# Editing a nanobody against a bacterial four-helix bundle protein

Target, a bacterial four-helix bundle protein: MARLVVLQIATHTAAAVAAARLVHPVFAKQLVRSSSSVALNIAEGTGRFGRDRLQHYRIAYGSCQEAKTTVEILVLSGHLDRETGRQWWADLHRIGGLLWGLMKSLQ

Starting nanobody, numbered sequentially rather than by an antibody scheme: QVKLEESGGGLVQAGRSLRLSCAASEHLSSIRVAGWFRQAPGKERESVAVIIIRTGSTSYADSVKGRFTISRDNAKKTLYLQMNSLKPEDTAVYYCAALKFSPDLEISWGQGTQVTVSS

Backbone model:
């Protein structure tokens, strides 16, 4: 159940980021990359077992933290609307919490 | 919210330098990202420089790249903006801003310090 939920949220978030077509010389592409990395690594981990699964979830978790910071920067700099930023940040925060639980259960 | 107070603004000739300071009311470790912004008369406020406090990573507006440097001093709870090779176009009220870890993404703003660059 948690694996399905976290993948659904991550996939939706990555799609929303891509669709927003944000404009920033550095951080717009970074957010697309980090949010997609979250979804792709969760999907990869779901198809693996043991240490391989844990490693992909660890990468997804790192990308999730990167994405949250990138959202913060884009909001601060005025390149991402605060309301949209709050939504994406909340979704990324929830993804992080779910990933933390999944990783802990594999240790 | 963190309280922020800018200082170091003033009147300066083109080609010269100024250093702006932004004193924070709490340790910088509570701040996720911070930055310097400016607003010229009749213009919208624009981002000048941003720093990720934990890593020290920085980003700059193209118009100031190579001339301005953002930095911080954790012991003094202070953010800095070193402004070199100043131009009349840099004339603006300069604000520091910070964002704490919070789902609200609320930005704390200073009151601003005027920088005027004469030709």
């Amino acid at each position: 159940m948690a694996r399905l939920v976290v993948l659904q949220i991550a996939t939706h978030t990555a799609a929303a980021v891509a669709a927003a077509r944000l404009v920033h010389p550095v951080f717009a592409k970074q957010l697309v990359r980090s949010s997609s990395s979250v979804a792709l690594n969760i999907a990869e981990g779901t198809g693996r077992f043991g240490r391989d699964r844990l490693q992909h979830y660890r990468i997804a978790y790192g990308s999730c933290q990167e994405a949250k910071t990138t959202v913060e920067i884009l909001v601060l700099s005025g390149h991402l609307d605060r309301e949209t930023g709050r939504q994406w940040w909340a979704d990324l925060h929830r993804i992080g919490g779910l990933l933390w639980g999944l990783m802990k259960s594999l240790q | 919210q963190v309280k922020l107070e800018e200082s170091g603004g003033g009147l300066v000739q083109a080609g010269r330098s100024l250093r702006l300071s932004c004193a924070a009311s709490e340790h910088l470790s509570s701040i996720r990202v911070a930055g310097w912004f400016r607003q010229a008369p009749g213009k919208e406020r624009e981002s000048v420089a941003v720093i990720i406090i934990r890593t020290g990573s920085t980003s700059y507006a193209d118009s100031v790249k190579g001339r301005f440097t953002i930095s911080r001093d954790n012991a003094k709870k202070t953010l800095y903006l070193q402004m070199n090779s100043l131009k009349p176009e840099d004339t603006a009220v300069y604000y520091c801003a910070a964002l704490k870890f919070s789902p609200d993404l609320e930005i704390s703003w200073g009151q601003g310090t005027q920088v005027t660059v004469s030709s």

All structures and binding effects here are computed, so experiments might show something different.

## Candidate 1

Q: The starting nanobody is the first baseline. How does R32K/S102G/L105F compare?

A: It ranks far worse and is dropped. In the baseline, CDR1's Arg32 hydrogen-bonds to the target's Thr69 and forms a salt bridge with Glu72. In CDR3, Ser102 grazes target Trp89, while Leu105 nestles among Val75, Gly85, Arg86 and Trp89. The candidate has no reliable placement, leaving the cause unclear.

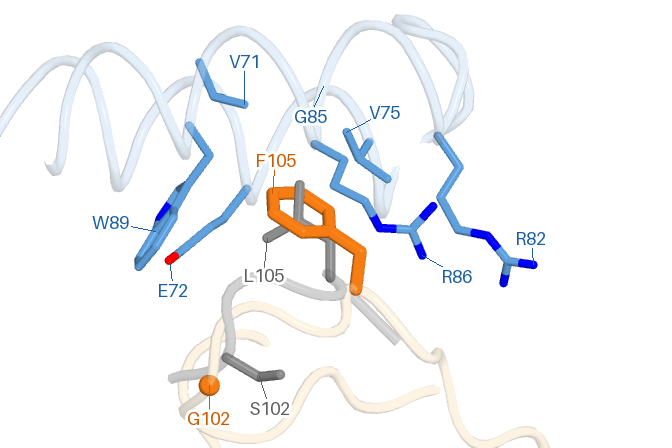
L105F and S102G near target Val75, Arg86 and Trp89, with old side chains gray, new ones orange and target residues blue. In every panel, a dashed line is a polar contact in that particular model; only those that persist from model to model count as bonds in the text.

## Candidate 2

Q: What does R32K/V33I/D104L do?

A: It is predicted to bind far worse. CDR1's Val33 normally rests against the target's Ile73 and Leu76, and CDR3's Asp104 makes a backbone hydrogen bond with target Arg82. Even with two conservative substitutions, the new binding arrangement is uncertain, and no edit can be singled out.

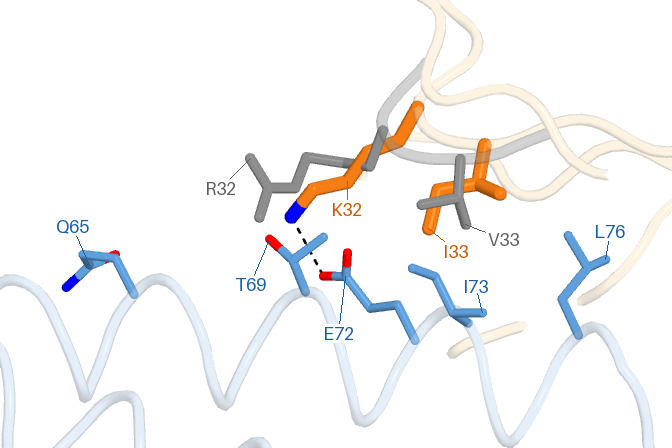
V33I and R32K beside target Thr69, Glu72, Ile73 and Leu76.

## Candidate 3

Q: How does L99I/F101R/S102G, all within CDR3, fare?

A: It ranks better and becomes the baseline. Leu99 lay against the target's charged Glu72, whereas Ile99 meets Val75 and Leu76, plausibly better partners for a hydrophobic side chain. Arg101 gives up Phe101's contacts with target Trp89 and His93, and Gly102 still grazes Trp89. The gain belongs to the three edits together.

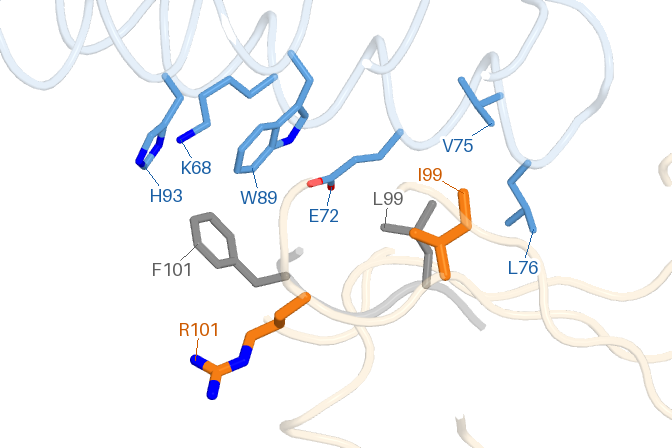
L99I and F101R with target Glu72, Val75, Leu76, Trp89 and His93.

## Candidate 4

Q: What follows from S59Y/G102P/L105E?

A: The predicted effect is strongly negative. CDR2's Ser59 had touched the target's Phe27, but the nanobody can no longer be placed reliably. Glutamate at 105 would bring charge into a largely nonpolar site, and proline would stiffen CDR3. Either could contribute, as could the bulkier Tyr59.

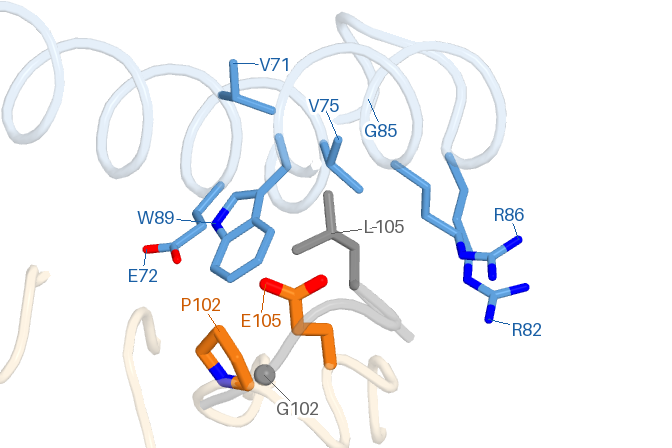
L105E and G102P, superimposed on the baseline's pose, near target Val75, Arg86 and Trp89.

## Candidate 5

Q: What happens with D104Y alone?

A: It is predicted to diminish binding sharply, and the pose becomes doubtful. A backbone hydrogen bond like Asp104's to target Arg82 could in principle survive substitution, so the side chain seems to matter too. A small acid may suit the target's nearby arginines better than a large ring.

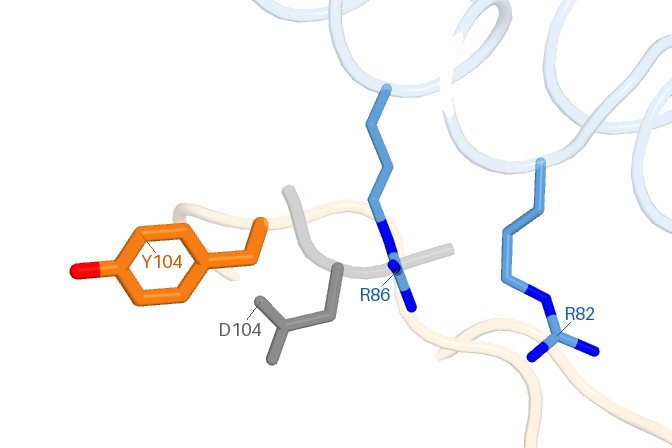
D104Y beside target Arg82 and Arg86.

## Candidate 6

Q: How does the isomer swap L105I turn out?

A: It ranks far worse, with no dependable docking. Isoleucine matches leucine in size and hydrophobicity but branches closer to the backbone. The site between the target's Val75 and Trp89 therefore appears to select for shape.

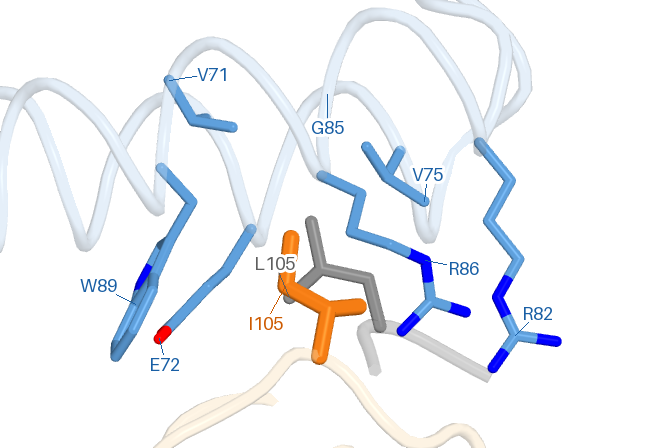
L105I among target Val75, Gly85, Arg86 and Trp89.

## Candidate 7

Q: What is the effect of R32K/V33L/A34L in CDR1?

A: Predicted binding is far worse. The baseline's Val33 lies against the target's Glu72 and Leu76, and Ala34 just reaches Leu76. Two larger side chains might crowd this helix, but the pose is unreliable and Lys32 is also a suspect.

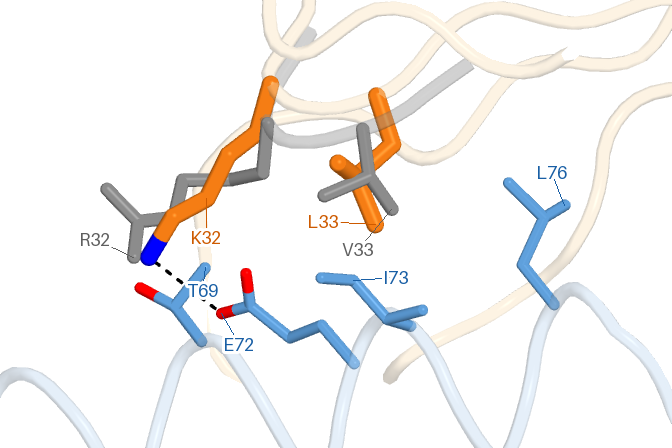
V33L and R32K near target Thr69, Glu72, Ile73 and Leu76.

## Candidate 8

Q: What does I107T do in CDR3?

A: It is predicted to boost binding and joins the baseline. Ile107 sat against the target's Val75 and Leu76, which the smaller, more polar threonine only brushes. The contacts do not explain the gain, but a large hydrophobic side chain seems unnecessary here.

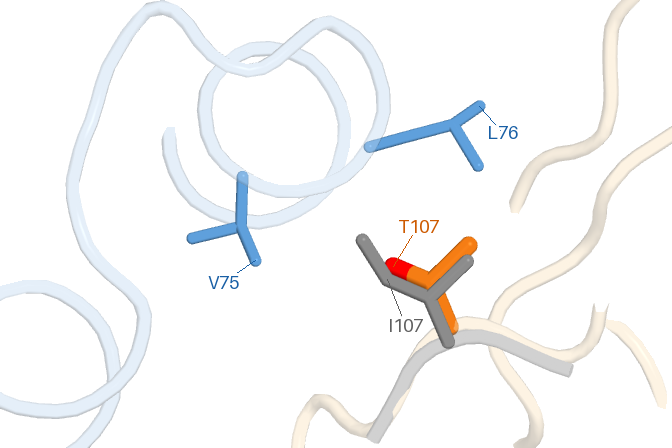
I107T next to target Val75 and Leu76.

## Candidate 9

Q: How does R32Y/G35F/D104Y compare?

A: It ranks far worse, without a trustworthy pose. Tyr32 cannot reproduce arginine's salt bridge to target Glu72, and Phe35 adds a ring where glycine skimmed target Leu76. D104Y was already very damaging alone, so little can be inferred about the other two.

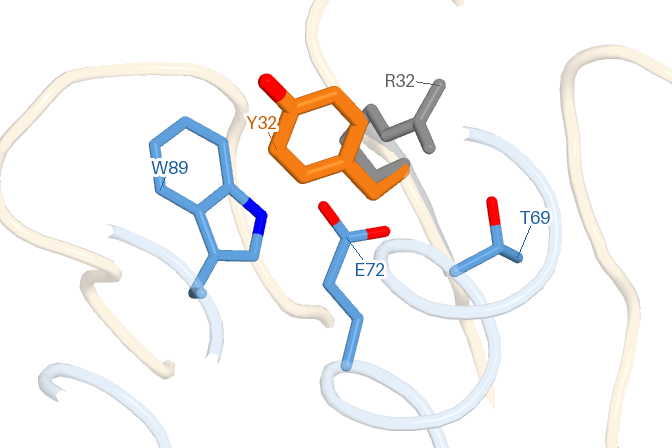
R32Y, superimposed on the baseline's pose, with target Thr69, Glu72 and Trp89.

## Candidate 10

Q: What happens when G102S restores the original serine?

A: The predicted effect is strongly negative. Gly102 grazed the target's Trp89, while Ser102 makes no lasting contact. That small difference hardly explains the drop. Glycine may instead allow a backbone conformation that this version of CDR3 needs.

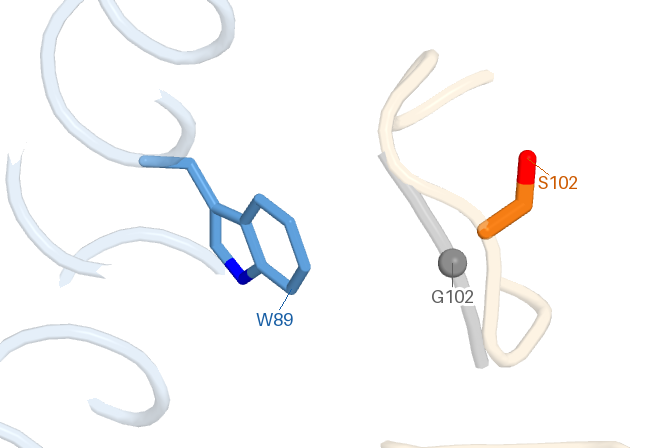
G102S near target Trp89.

## Candidate 11

Q: How does G35S/S59T/E106K fare?

A: It is predicted to bind worse and is set aside. Thr59 keeps the contact with target Phe27, while Ser35 and the unedited Thr107 press more closely on target Leu76. CDR3's Lys106 lies against target Arg82, as Glu106 did. Placing like charges together may cost more than the added packing returns, though that edit is not isolated.

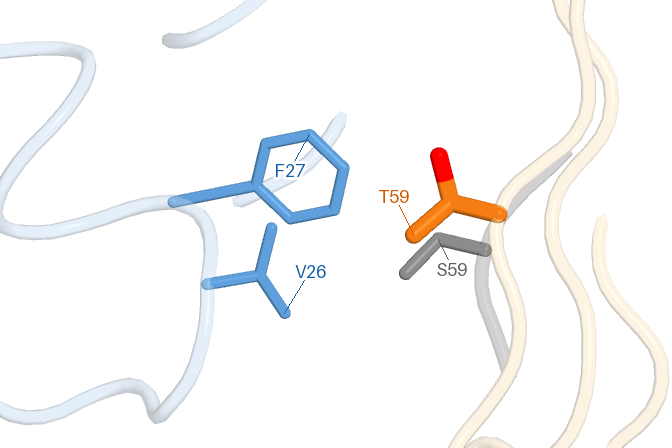
S59T beside target Val26 and Phe27.

## Candidate 12

Q: What does L105K do on its own?

A: It is predicted to diminish binding greatly, leaving the placement uncertain. Lysine would put a positive charge where leucine met the target's Val75, Trp89 and positively charged Arg86. Together with L105I, this suggests that both shape and nonpolar character matter.

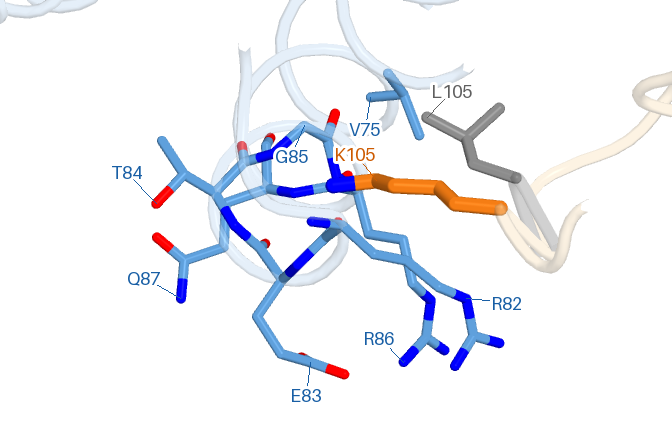
L105K, superimposed on the baseline's pose, near target Val75, Arg82, Gly85 and Arg86.

## Candidate 13

Q: What comes of R32S/I52V/K100E?

A: The candidate ranks better and becomes the baseline. Ser32 hydrogen-bonds to target Glu72, replacing arginine's salt bridge there and its bond to Thr69. In CDR2, Val52 keeps Ile52's contact with target Thr69 but loses Ile73. CDR3's position 100 has no persistent contact either way. The contacts do not show which edit helps, but the Arg32 salt bridge is dispensable in this combination.

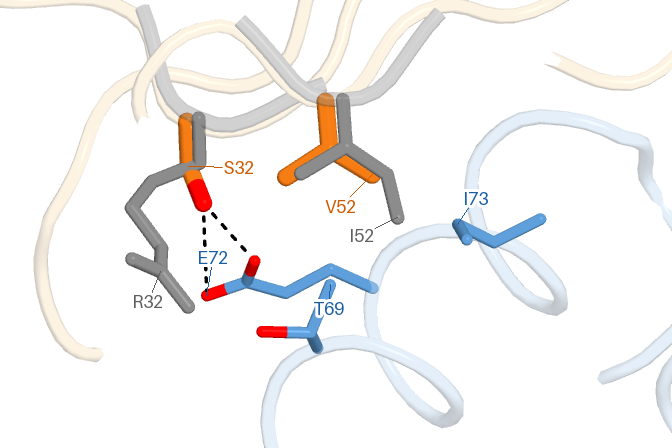
R32S and I52V with target Thr69, Glu72 and Ile73.

## Candidate 14

Q: How does V33D/V52Y/D104Q compare?

A: It is predicted to bind far worse, in an uncertain orientation. Asp33 would bring negative charge to where valine meets the target's Glu72, Ile73 and Leu76, and Tyr52 adds bulk by target Thr69. The baseline's Asp104 now has backbone hydrogen bonds to target Arg82 and Arg86, plus a salt bridge to Arg82 that glutamine cannot form. Any of these changes could contribute.

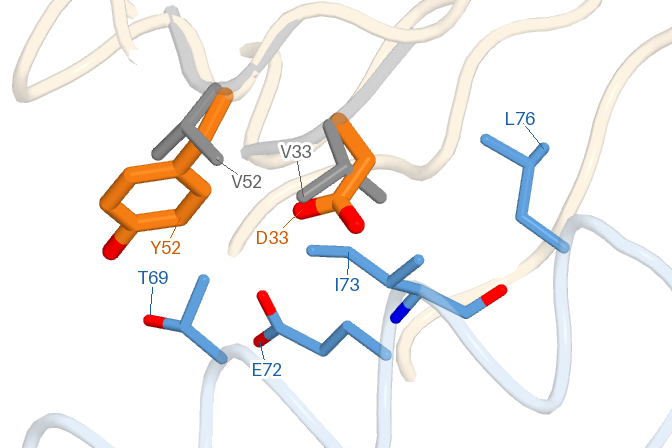
V33D and V52Y, superimposed on the baseline's pose, near target Thr69, Glu72, Ile73 and Leu76.

## Candidate 15

Q: What happens when S32R/I99L/G102S restores three starting residues?

A: It ranks far worse. Arg32 regains its salt bridge to target Glu72, and Leu99 reaches Glu72 as well as Val75 and Leu76. Asp104 adds a salt bridge to target Arg86, and Thr107 settles against Leu76. However, Val33 loses Glu72 and position 102 loses Trp89. G102S was costly alone and may account for the drop despite the added contacts.

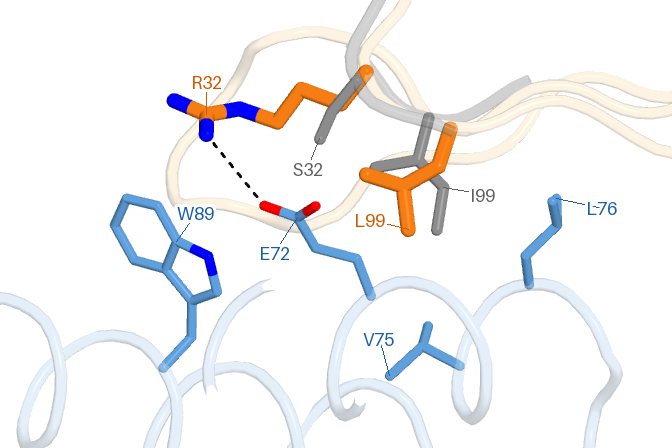
I99L and S32R with target Glu72, Val75, Leu76 and Trp89.

## Candidate 16

Q: What is the effect of G102R/L105W/E106L?

A: The predicted effect is strongly negative, and no clear pose emerges. Tryptophan may be too large for Leu105's site beside target Trp89. The candidate also loses the flexible Gly102 and the acidic Glu106 that brushed target Arg82, so the causes cannot be separated.

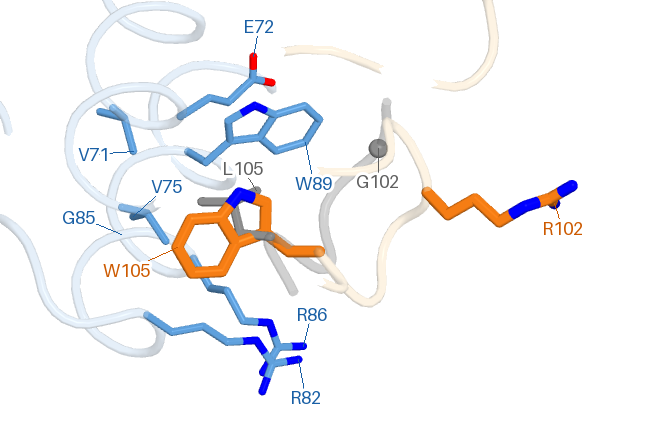
L105W and G102R, superimposed on the baseline's pose, near target Val75, Arg86 and Trp89.

## Candidate 17

Q: How does I99V turn out?

A: It is predicted to bind far worse. Valine, one carbon smaller, keeps the contact with target Leu76 but loses Val75. Asp104 gains a salt bridge to target Arg86, apparently without compensating. Isoleucine's extra reach probably helps cover this hydrophobic patch.

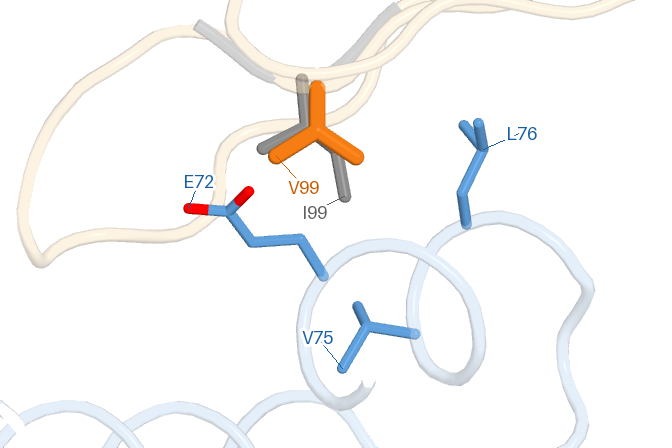
I99V near target Glu72, Val75 and Leu76.

## The best design and what this target wants

Candidate 13 is the best overall, ranking far better than the start with a confidently predicted interface. It carries R32S/I52V/L99I/K100E/F101R/S102G/I107T.

Final sequence: QVKLEESGGGLVQAGRSLRLSCAASEHLSSISVAGWFRQAPGKERESVAVIVIRTGSTSYADSVKGRFTISRDNAKKTLYLQMNSLKPEDTAVYYCAAIERGPDLETSWGQGTQVTVSS

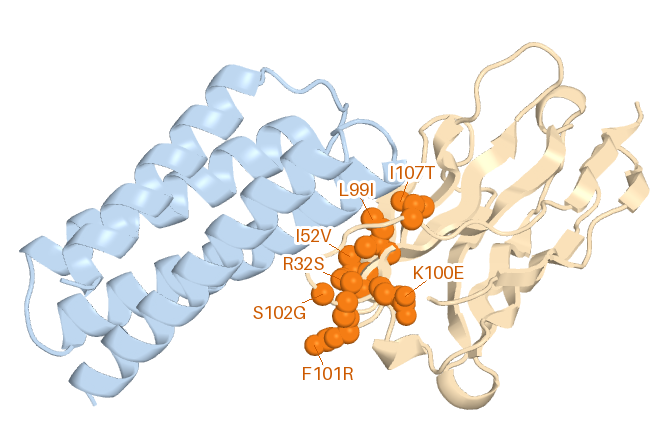
The whole final complex, with the target pale blue, the nanobody pale orange and side chains that differ from the start as orange spheres.

The predictions favor closely fitted hydrophobic side chains against the target's helices. The nanobody needs leucine at 105, between target Val75 and Trp89, and isoleucine at 99, spanning Val75 and Leu76. Val33 covers target Ile73 and Leu76, supported by Phe37 on Leu76 and Ser77, Val50 on Ile73 and Pro103 on Trp89. Those last three nanobody residues are never edited, so their alternatives are unknown.

Around this core, the predictions favor acidic Asp104 by the target's Arg82 and Arg86, glycine at 102 and the modest Thr107. Ser32 facing target Glu72, Val52 on Thr69 and Ser59 on Phe27 complete the interface, although none is tested alone.

The clearest things to avoid are isoleucine or lysine at 105, tyrosine at 104, serine at 102 in the edited loop, and valine at 99. Added bulk around CDR1 and lysine at 106 are also suspect, on weaker evidence from combined edits. Extra contacts or salt bridges do not by themselves ensure better predicted binding.